The target is a bacterial GIY-YIG nuclease family protein, with the sequence: MNIIFDEHEFSLPTRIAEWEPPKKPGLYVILKADLSSSPIPLKPIYFGQTRNFAERGFLKSHENYKYWVKEAGSEDSIFIAIYIMLGSIEEERKTMEDDLIAKYRPVCN

The starting binder is an antibody Fv, its residues marked VH or VL and numbered sequentially along each chain: VH: QVKLVESGGGVVQPGRSLRLSCEASGFTVSKSYMHWVRQAPGKGLEWVAVIFGKSGYTYYADSVKGRFTISRDNSKNTVFMQMDSLRAEDTAVYYCHRGERYDKTRSDYWGQGTLVTVSS VL: DIQMTQSPSTLSASVGDRVTITCRASQFIYGRLAWYQQKPGKAPKLLIYKIDNLESGVPSRFSGSGSETHFTLTISSLQPDDVATYYCQETYKGIYTFGQGTKVEIK

A model of the two together, with the target as the first chain:
Amino acid sequence: MNIIFDEHEFSLPTRIAEWEPPKKPGLYVILKADLSSSPIPLKPIYFGQTRNFAERGFLKSHENYKYWVKEAGSEDSIFIAIYIMLGSIEEERKTMEDDLIAKYRPVCN
Amino acid sequence: QVKLVESGGGVVQPGRSLRLSCEASGFTVSKSYMHWVRQAPGKGLEWVAVIFGKSGYTYYADSVKGRFTISRDNSKNTVFMQMDSLRAEDTAVYYCHRGERYDKTRSDYWGQGTLVTVSS
Amino acid sequence: DIQMTQSPSTLSASVGDRVTITCRASQFIYGRLAWYQQKPGKAPKLLIYKIDNLESGVPSRFSGSGSETHFTLTISSLQPDDVATYYCQETYKGIYTFGQGTKVEIK
């Protein structure tokens, strides 16, 4: 089941340890379990953007990775969903990232 | 060469209004987090407001909510702050500040400040 | 509403002394902590961002440290040029809160 943020359809949320990054640009959302969330019991804790999800060290070398672990409780409890934006430039991705951050106010941004 | 120039400060009586301007060059204000920060004479720094994002999202300090409005005119690359119902405690130098974007490394950019004095 | 409590309010030290200024946040701020230096009549100048990252052009005698809600700015060997007021600042969720400042003086 894909997850929707601000009318944009993100991928099926996947545990970060099981996630296989595509060689594509777009937005990502880091999520944690939240039983009060519906229809999917996950809440966003961070929005980001990248020109290539498959860049070496992409998520685990992220400066906020330790805060994602803290919020989720463990590395195994972190989820990711992505929104692929083929042909996008950095400005377009950052604009959409700002809109999502403003709307959802995730704790780790 | 990033440059910020504030203007519009002056001496006004309590209850009156002023409009501050911050003209930017060397970057695009609509692509940045733009802040107002004030400093009362002999006092510390106090954050006032921010505008960011393409849509112009805004946040305000509790001390100014409902009285001050931050806005911008992207065609003039200028940020404004409309200050209504001014009080003596609003007396300060008002700085325009370009805040952090997504970059892990940044250069710090402040204007020179513009003095607002609210006194009877 | 995040409060930033800075101490001491005033600090006097000799040239060459190690100086430490502390800052406490009222809640977790996810590492969004900066330090500023301000001299009279001037705009503030950024020293440290994200707890411990030294801003370009700032002397290496300045360093930042801390975790969770307790943060420190250290000047390893105080110089006359370091006479100023220092502010900590949180930047969590795009909002700033400054500490009340620490005035550093030479004995």

All structures and changes in binding described here are computational predictions, not laboratory measurements.

The first design has lysine in place of VH Ser55, in CDR-H2, and is computed to be favorable. Both side chains only graze target Asp99, so local contacts do not explain the gain, although VH Arg101 now rests against target Lys94. This design becomes the parent, the best so far, on which subsequent replacements are made.

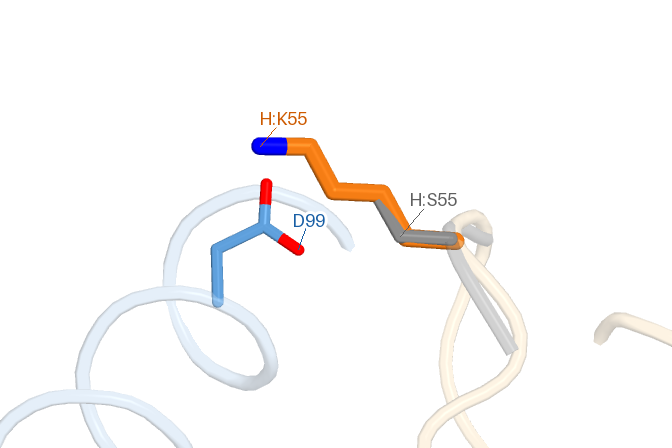
Lysine in place of VH Ser55 near target Asp99, with the old side chain gray, the new one orange and the target blue. Dashes in these pictures mark polar contacts in a single prediction; some don't hold up in repeat predictions, and the text doesn't count them.

Asparagine in place of VL Arg32, in CDR-L1, is predicted to destabilize the complex greatly. The arginine hydrogen-bonds to target Asn64 and the backbone of Cys108, whereas the shorter asparagine hardly reaches target Asn109. The salt bridge from VL Lys50 to target Glu63 also disappears, suggesting a wider disturbance. The parent is kept.

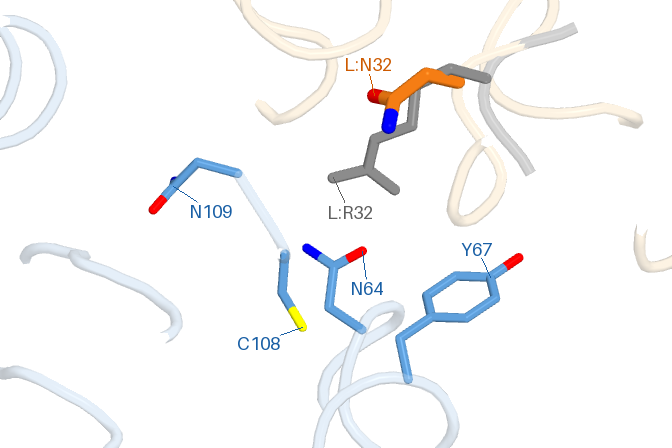
Asparagine in place of VL Arg32, with target Asn64, Tyr67, Cys108 and Asn109.

With methionine in place of VL Tyr30, also in CDR-L1, the predicted effect is negative. Methionine still lies against target Tyr67, Glu71 and Cys108, but lacks the tyrosine's contact with Val107 and its hydrogen bond to Glu71. Nonpolar bulk alone seems an incomplete substitute for a ring bearing a hydroxyl, and the tyrosine stays.

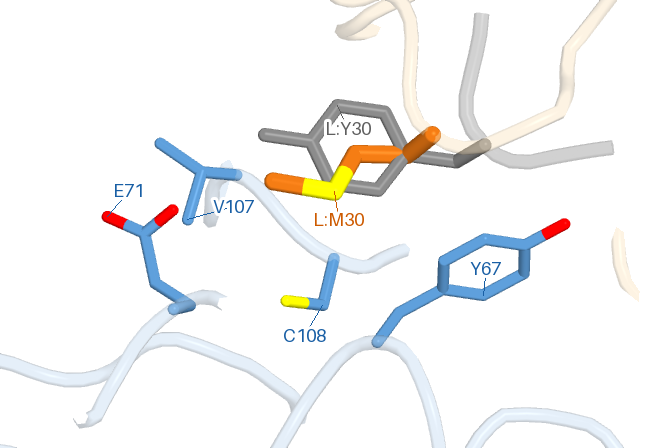
Methionine in place of VL Tyr30, with target Tyr67, Glu71, Val107 and Cys108.

Lysine in place of VL Arg32 is computed to be unfavorable and is not retained. It preserves the positive charge and leans on target Asn109, but forms neither of the arginine's hydrogen bonds. In this parent, charge apparently cannot stand in for the several donors of the guanidinium group.

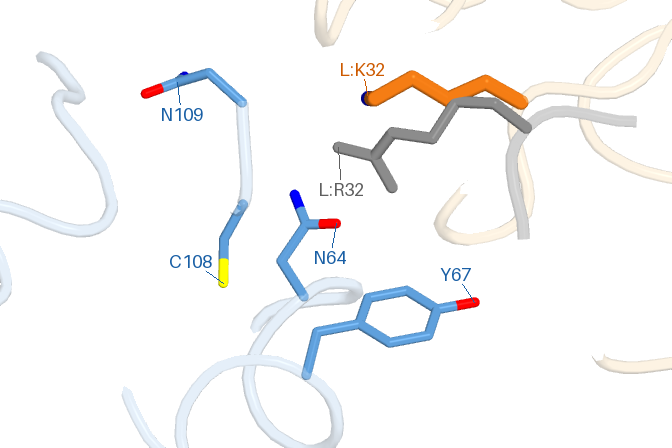
Lysine in place of VL Arg32, with target Asn64, Tyr67, Cys108 and Asn109.

The next design combines tyrosine in place of VH Arg101, in CDR-H3, with arginine in place of VL Phe28, in CDR-L1, and is predicted to destabilize the complex. VH Tyr101 keeps contact with target Lys94 and removes a pairing of like charges, but forfeits salt bridges to Glu97 and Asp98. VL Arg28 trades packing against target Tyr67 and Lys70 for a salt bridge to Glu71. Either loss could be responsible, and neither replacement is kept.

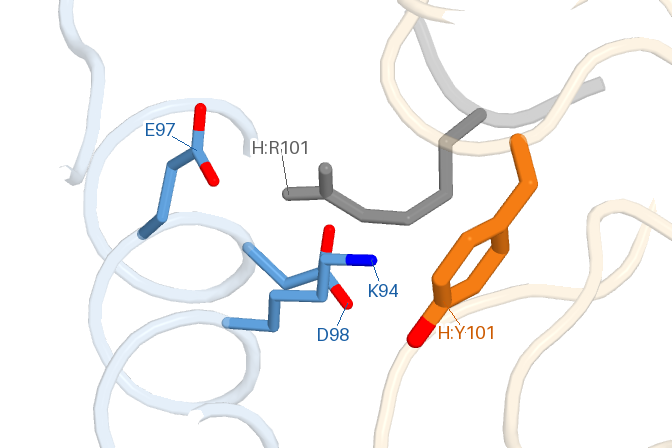
Tyrosine in place of VH Arg101, with target Lys94, Glu97 and Asp98.

For methionine in place of VL Arg32, the predicted effect is strongly negative. This side chain is long but cannot donate hydrogen bonds, and it finds no lasting contact with the target. Taken with asparagine and lysine, it suggests that this parent needs both reach and polarity here. Arginine remains.

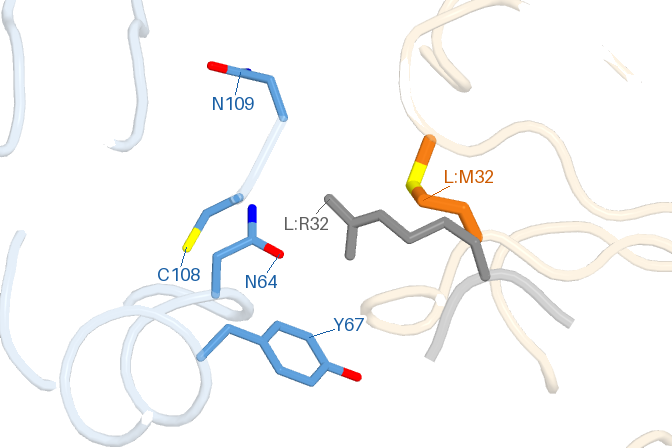
Methionine in place of VL Arg32, with target Asn64, Tyr67, Cys108 and Asn109.

Arginine in place of VL Tyr30 is computed to be highly unfavorable and is discarded. Of the tyrosine's target partners only Tyr67 remains, and no salt bridge forms with Glu71 despite the complementary charge. Neighboring VL Phe28 also loses target Lys70. As with methionine, the likely problem is a poorer fit to a surface that suits an aromatic ring.

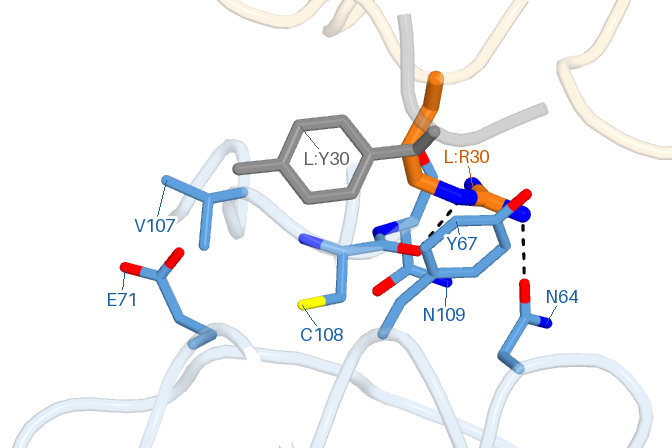
Arginine in place of VL Tyr30, with target Tyr67, Glu71, Val107 and Cys108.

Together, alanine in place of VH Phe52, in CDR-H2, and methionine in place of VL Gly94, in CDR-L3, are predicted to stabilize the complex. Alanine gives up most of the phenylalanine's contact with target Ala102, while methionine covers both Ala102 and Arg105 from a previously unengaged position. VH Tyr33 and VH Lys54 gain hydrogen bonds to target Asp98 and Asp99, respectively, as VH Tyr57 and VH Tyr59 lose theirs to Asp99 and Arg105. Packing at target Ala102 thus seems to pass from VH to VL, though neither replacement can be credited alone. This design becomes the parent.

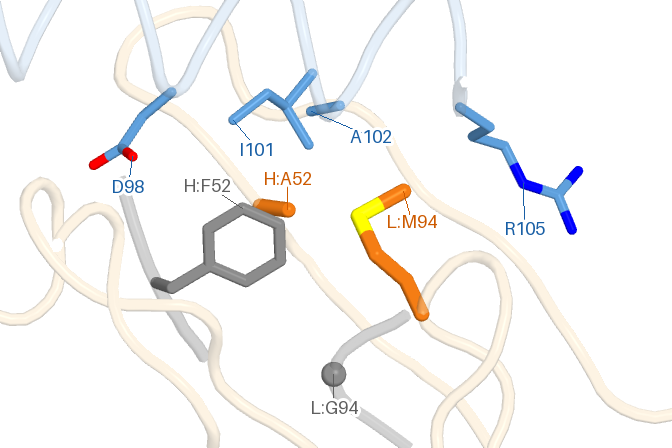
Methionine in place of VL Gly94 and alanine in place of VH Phe52, with target Asp98, Ile101, Ala102 and Arg105.

Leucine in place of VH Lys55, paired with lysine in place of VL Phe28, has a strongly negative predicted effect. Leucine preserves the packing and backbone hydrogen bond that VH Lys55 now makes with target Asp99, but not its salt bridge to Asp6. VL Lys28 merely brushes target Lys70, where phenylalanine lies against both Tyr67 and Lys70. The lost charge pair, the lost ring or both may be responsible, and the parent stands.

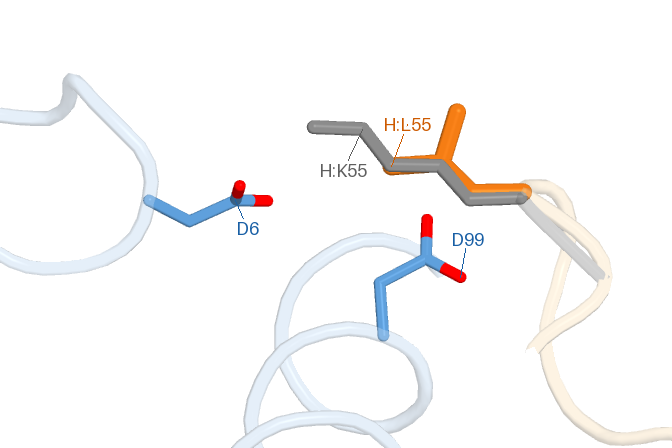
Leucine in place of VH Lys55, with target Asp6 and Asp99.

A design with arginine in place of VH Tyr102 and glycine in place of VH Lys104, both in CDR-H3, is computed to be roughly neutral. The tyrosine's packing against target Lys94 and Asp98 dwindles to a light touch on Asp98, and VH position 104 has no steady partner before or after. That packing appears dispensable here, but with no gain the parent is unchanged.

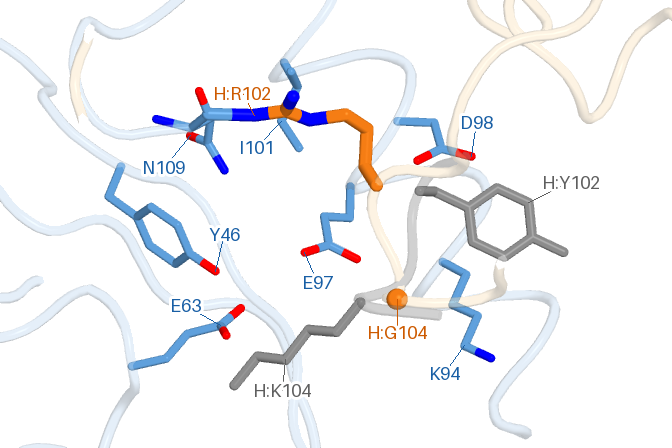
Arginine in place of VH Tyr102 and glycine in place of VH Lys104, with target residues including Lys94, Glu97 and Asp98.

Arginine in place of VL Lys93, in CDR-L3, leaves predicted stability about the same and is not adopted. Both residues contact target Arg105 and Val107 and hydrogen-bond to Arg105 through their own backbone. Arginine adds a bond to the backbone of Arg105, a benefit perhaps offset by bringing positive charges close together.

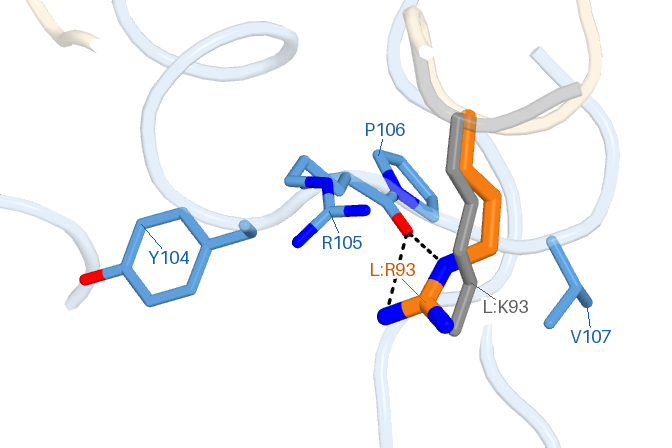
Arginine in place of VL Lys93, with target Tyr104, Arg105, Pro106 and Val107.

With valine in place of VL Tyr92, in the same loop, the predicted effect is positive. The smaller side chain loses most of the tyrosine's contact with target Val107, which does not explain an improvement. Elsewhere VH Tyr59 gains a hydrogen bond to the backbone of target Lys103 and VH Lys31 stops packing against target Glu91, so the Fv may settle somewhat differently. This design is the new parent.

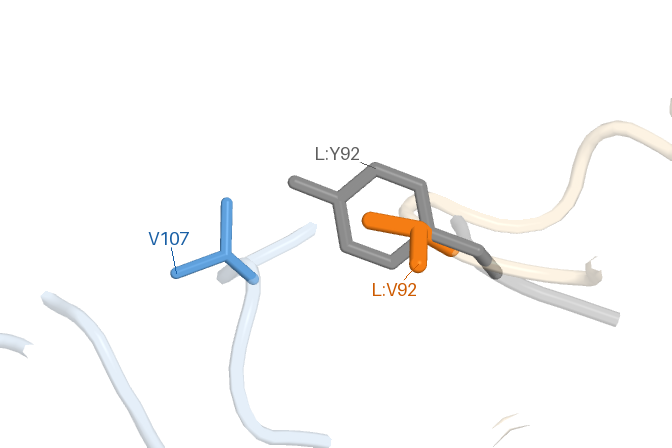
Valine in place of VL Tyr92, with target Val107.

Arginine in place of VH Tyr102, combined with asparagine in place of VL Arg32, is predicted neither to stabilize nor to destabilize the complex appreciably. VH Arg102 keeps contact with target Lys94 and forms a salt bridge with Asp98, but loses Glu91. In this parent VL Arg32 bonds to the backbone of target Asn109 instead of to Asn64 and Cys108, and asparagine can do the same. That may be why a previously costly replacement is tolerated, although compensation by VH Arg102 is possible. Neither is carried forward.

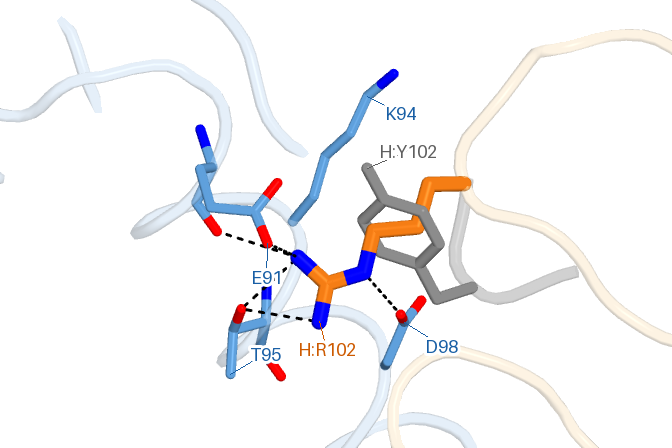
Arginine in place of VH Tyr102, with target Glu91, Lys94, Thr95 and Asp98.

Proline in place of VH Asp103, in CDR-H3, has essentially no predicted effect. Packing against target Lys94 gives way to a marginal contact with Tyr46, suggesting that the aspartate contributes little and that the loop tolerates a more rigid residue. The parent is retained.

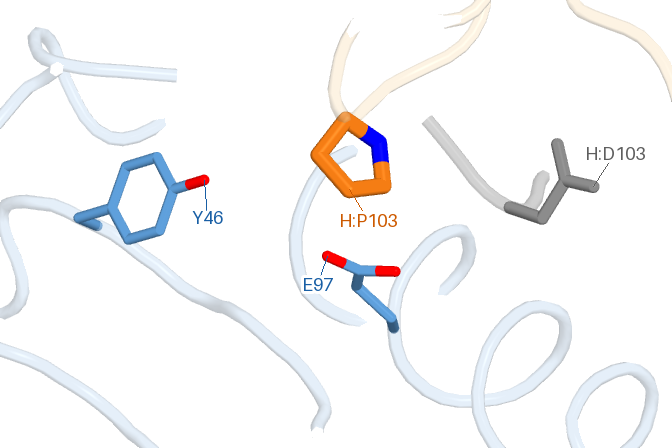
Proline in place of VH Asp103, with the old binder laid onto the new pose beside target Tyr46 and Glu97.

On its own, arginine in place of VH Tyr102 is computed to be about neutral. Tyrosine hydrogen-bonds to target Glu91 and lies along Glu91, Lys94 and Asp98; arginine forms salt bridges to both acids and a hydrogen bond to Thr95. Exposed charge pairs may do little more than repay the cost of displacing water. The tyrosine stays.

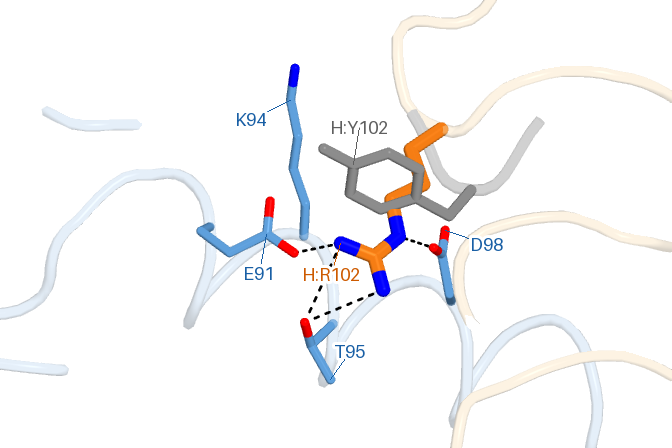
Arginine in place of VH Tyr102, beside target Glu91, Lys94, Thr95 and Asp98.

For serine in place of VH Thr28, in CDR-H1, the predicted effect is negligible. Neither residue engages the target. New interactions appear in CDR-H3, including a salt bridge from VH Lys104 to target Asp98, but VH Asp103 also approaches the like charge of target Glu97. The replacement is not kept.

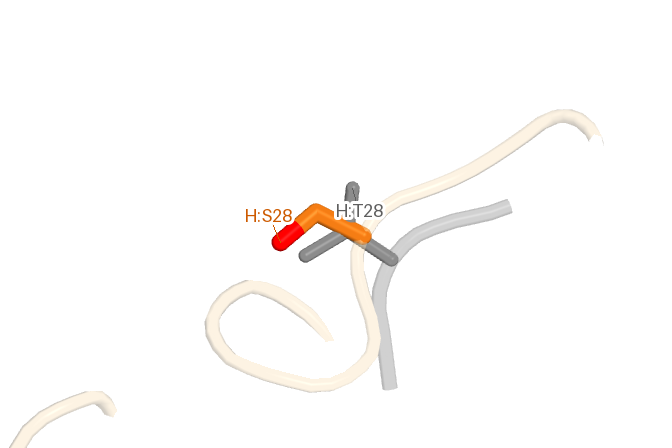
Serine in place of VH Thr28, with no target residue near enough to be drawn.

Threonine in place of VL Gly31, in CDR-L1, is computed to make little difference. It rests against target Tyr67, which glycine scarcely reaches, so there seems to be room for a small side chain but little reward. The parent again stands.

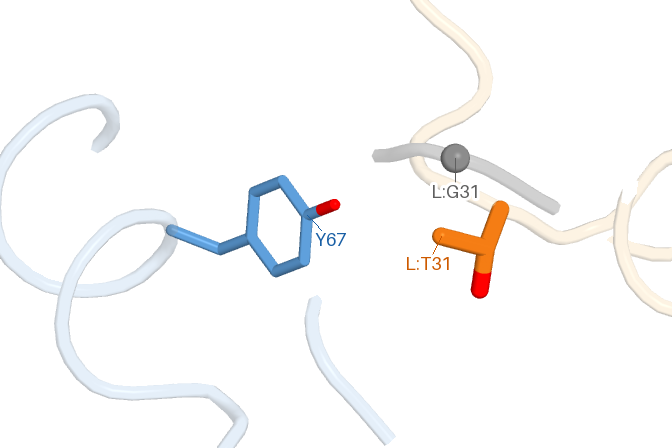
Threonine in place of VL Gly31, with target Tyr67.

The best design overall carries lysine in place of VH Ser55, alanine in place of VH Phe52, methionine in place of VL Gly94 and valine in place of VL Tyr92. It is computed to be far more favorable than the starting Fv, and its interface is predicted with confidence. Its sequence is: VH: QVKLVESGGGVVQPGRSLRLSCEASGFTVSKSYMHWVRQAPGKGLEWVAVIAGKKGYTYYADSVKGRFTISRDNSKNTVFMQMDSLRAEDTAVYYCHRGERYDKTRSDYWGQGTLVTVSS VL: DIQMTQSPSTLSASVGDRVTITCRASQFIYGRLAWYQQKPGKAPKLLIYKIDNLESGVPSRFSGSGSETHFTLTISSLQPDDVATYYCQETVKMIYTFGQGTKVEIK

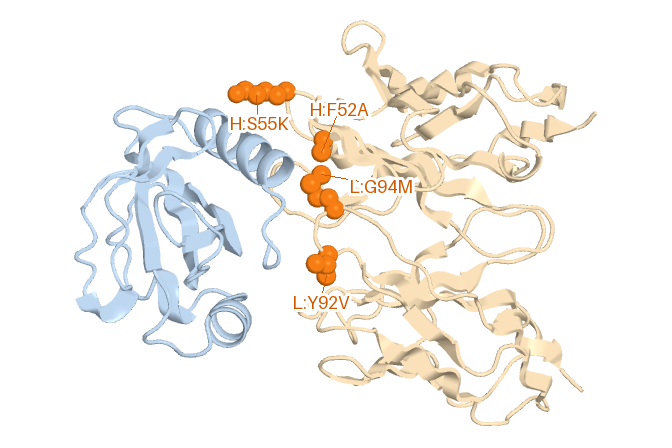
The final complex, with the target pale blue, the binder pale orange and side chains that differ from the start as orange spheres.

Against this target, the predictions favor aromatic residues in CDR-L1, most clearly VL Tyr30, which covers target Tyr67, Val107 and Cys108 and hydrogen-bonds to Glu71. VL Phe28, against target Tyr67 and Lys70, also seems worth keeping, though the evidence comes only from paired replacements. VL position 32 suits a hydrogen-bond donor that reaches the target backbone at Cys108 or Asn109, with arginine the most dependable. Around target Ala102, Arg105 and Val107, the favored arrangement pairs methionine at VL 94 with alanine at VH 52, puts the compact valine at VL 92, and keeps a backbone hydrogen bond from lysine or arginine at VL 93.

The target's acidic residues are met by basic and polar side chains: VH Lys55 at Asp6 and Asp99, VH Lys31 at Glu91, VH Lys104 at Glu97 and VH Tyr33 at Asp98. Further salt bridges from VH position 102 bring no predicted gain. The predictions argue against exchanging the CDR-L1 rings for flexible or basic side chains, placing methionine at VL 32 and, less certainly, removing the positive charge at VH 55 or VH 101.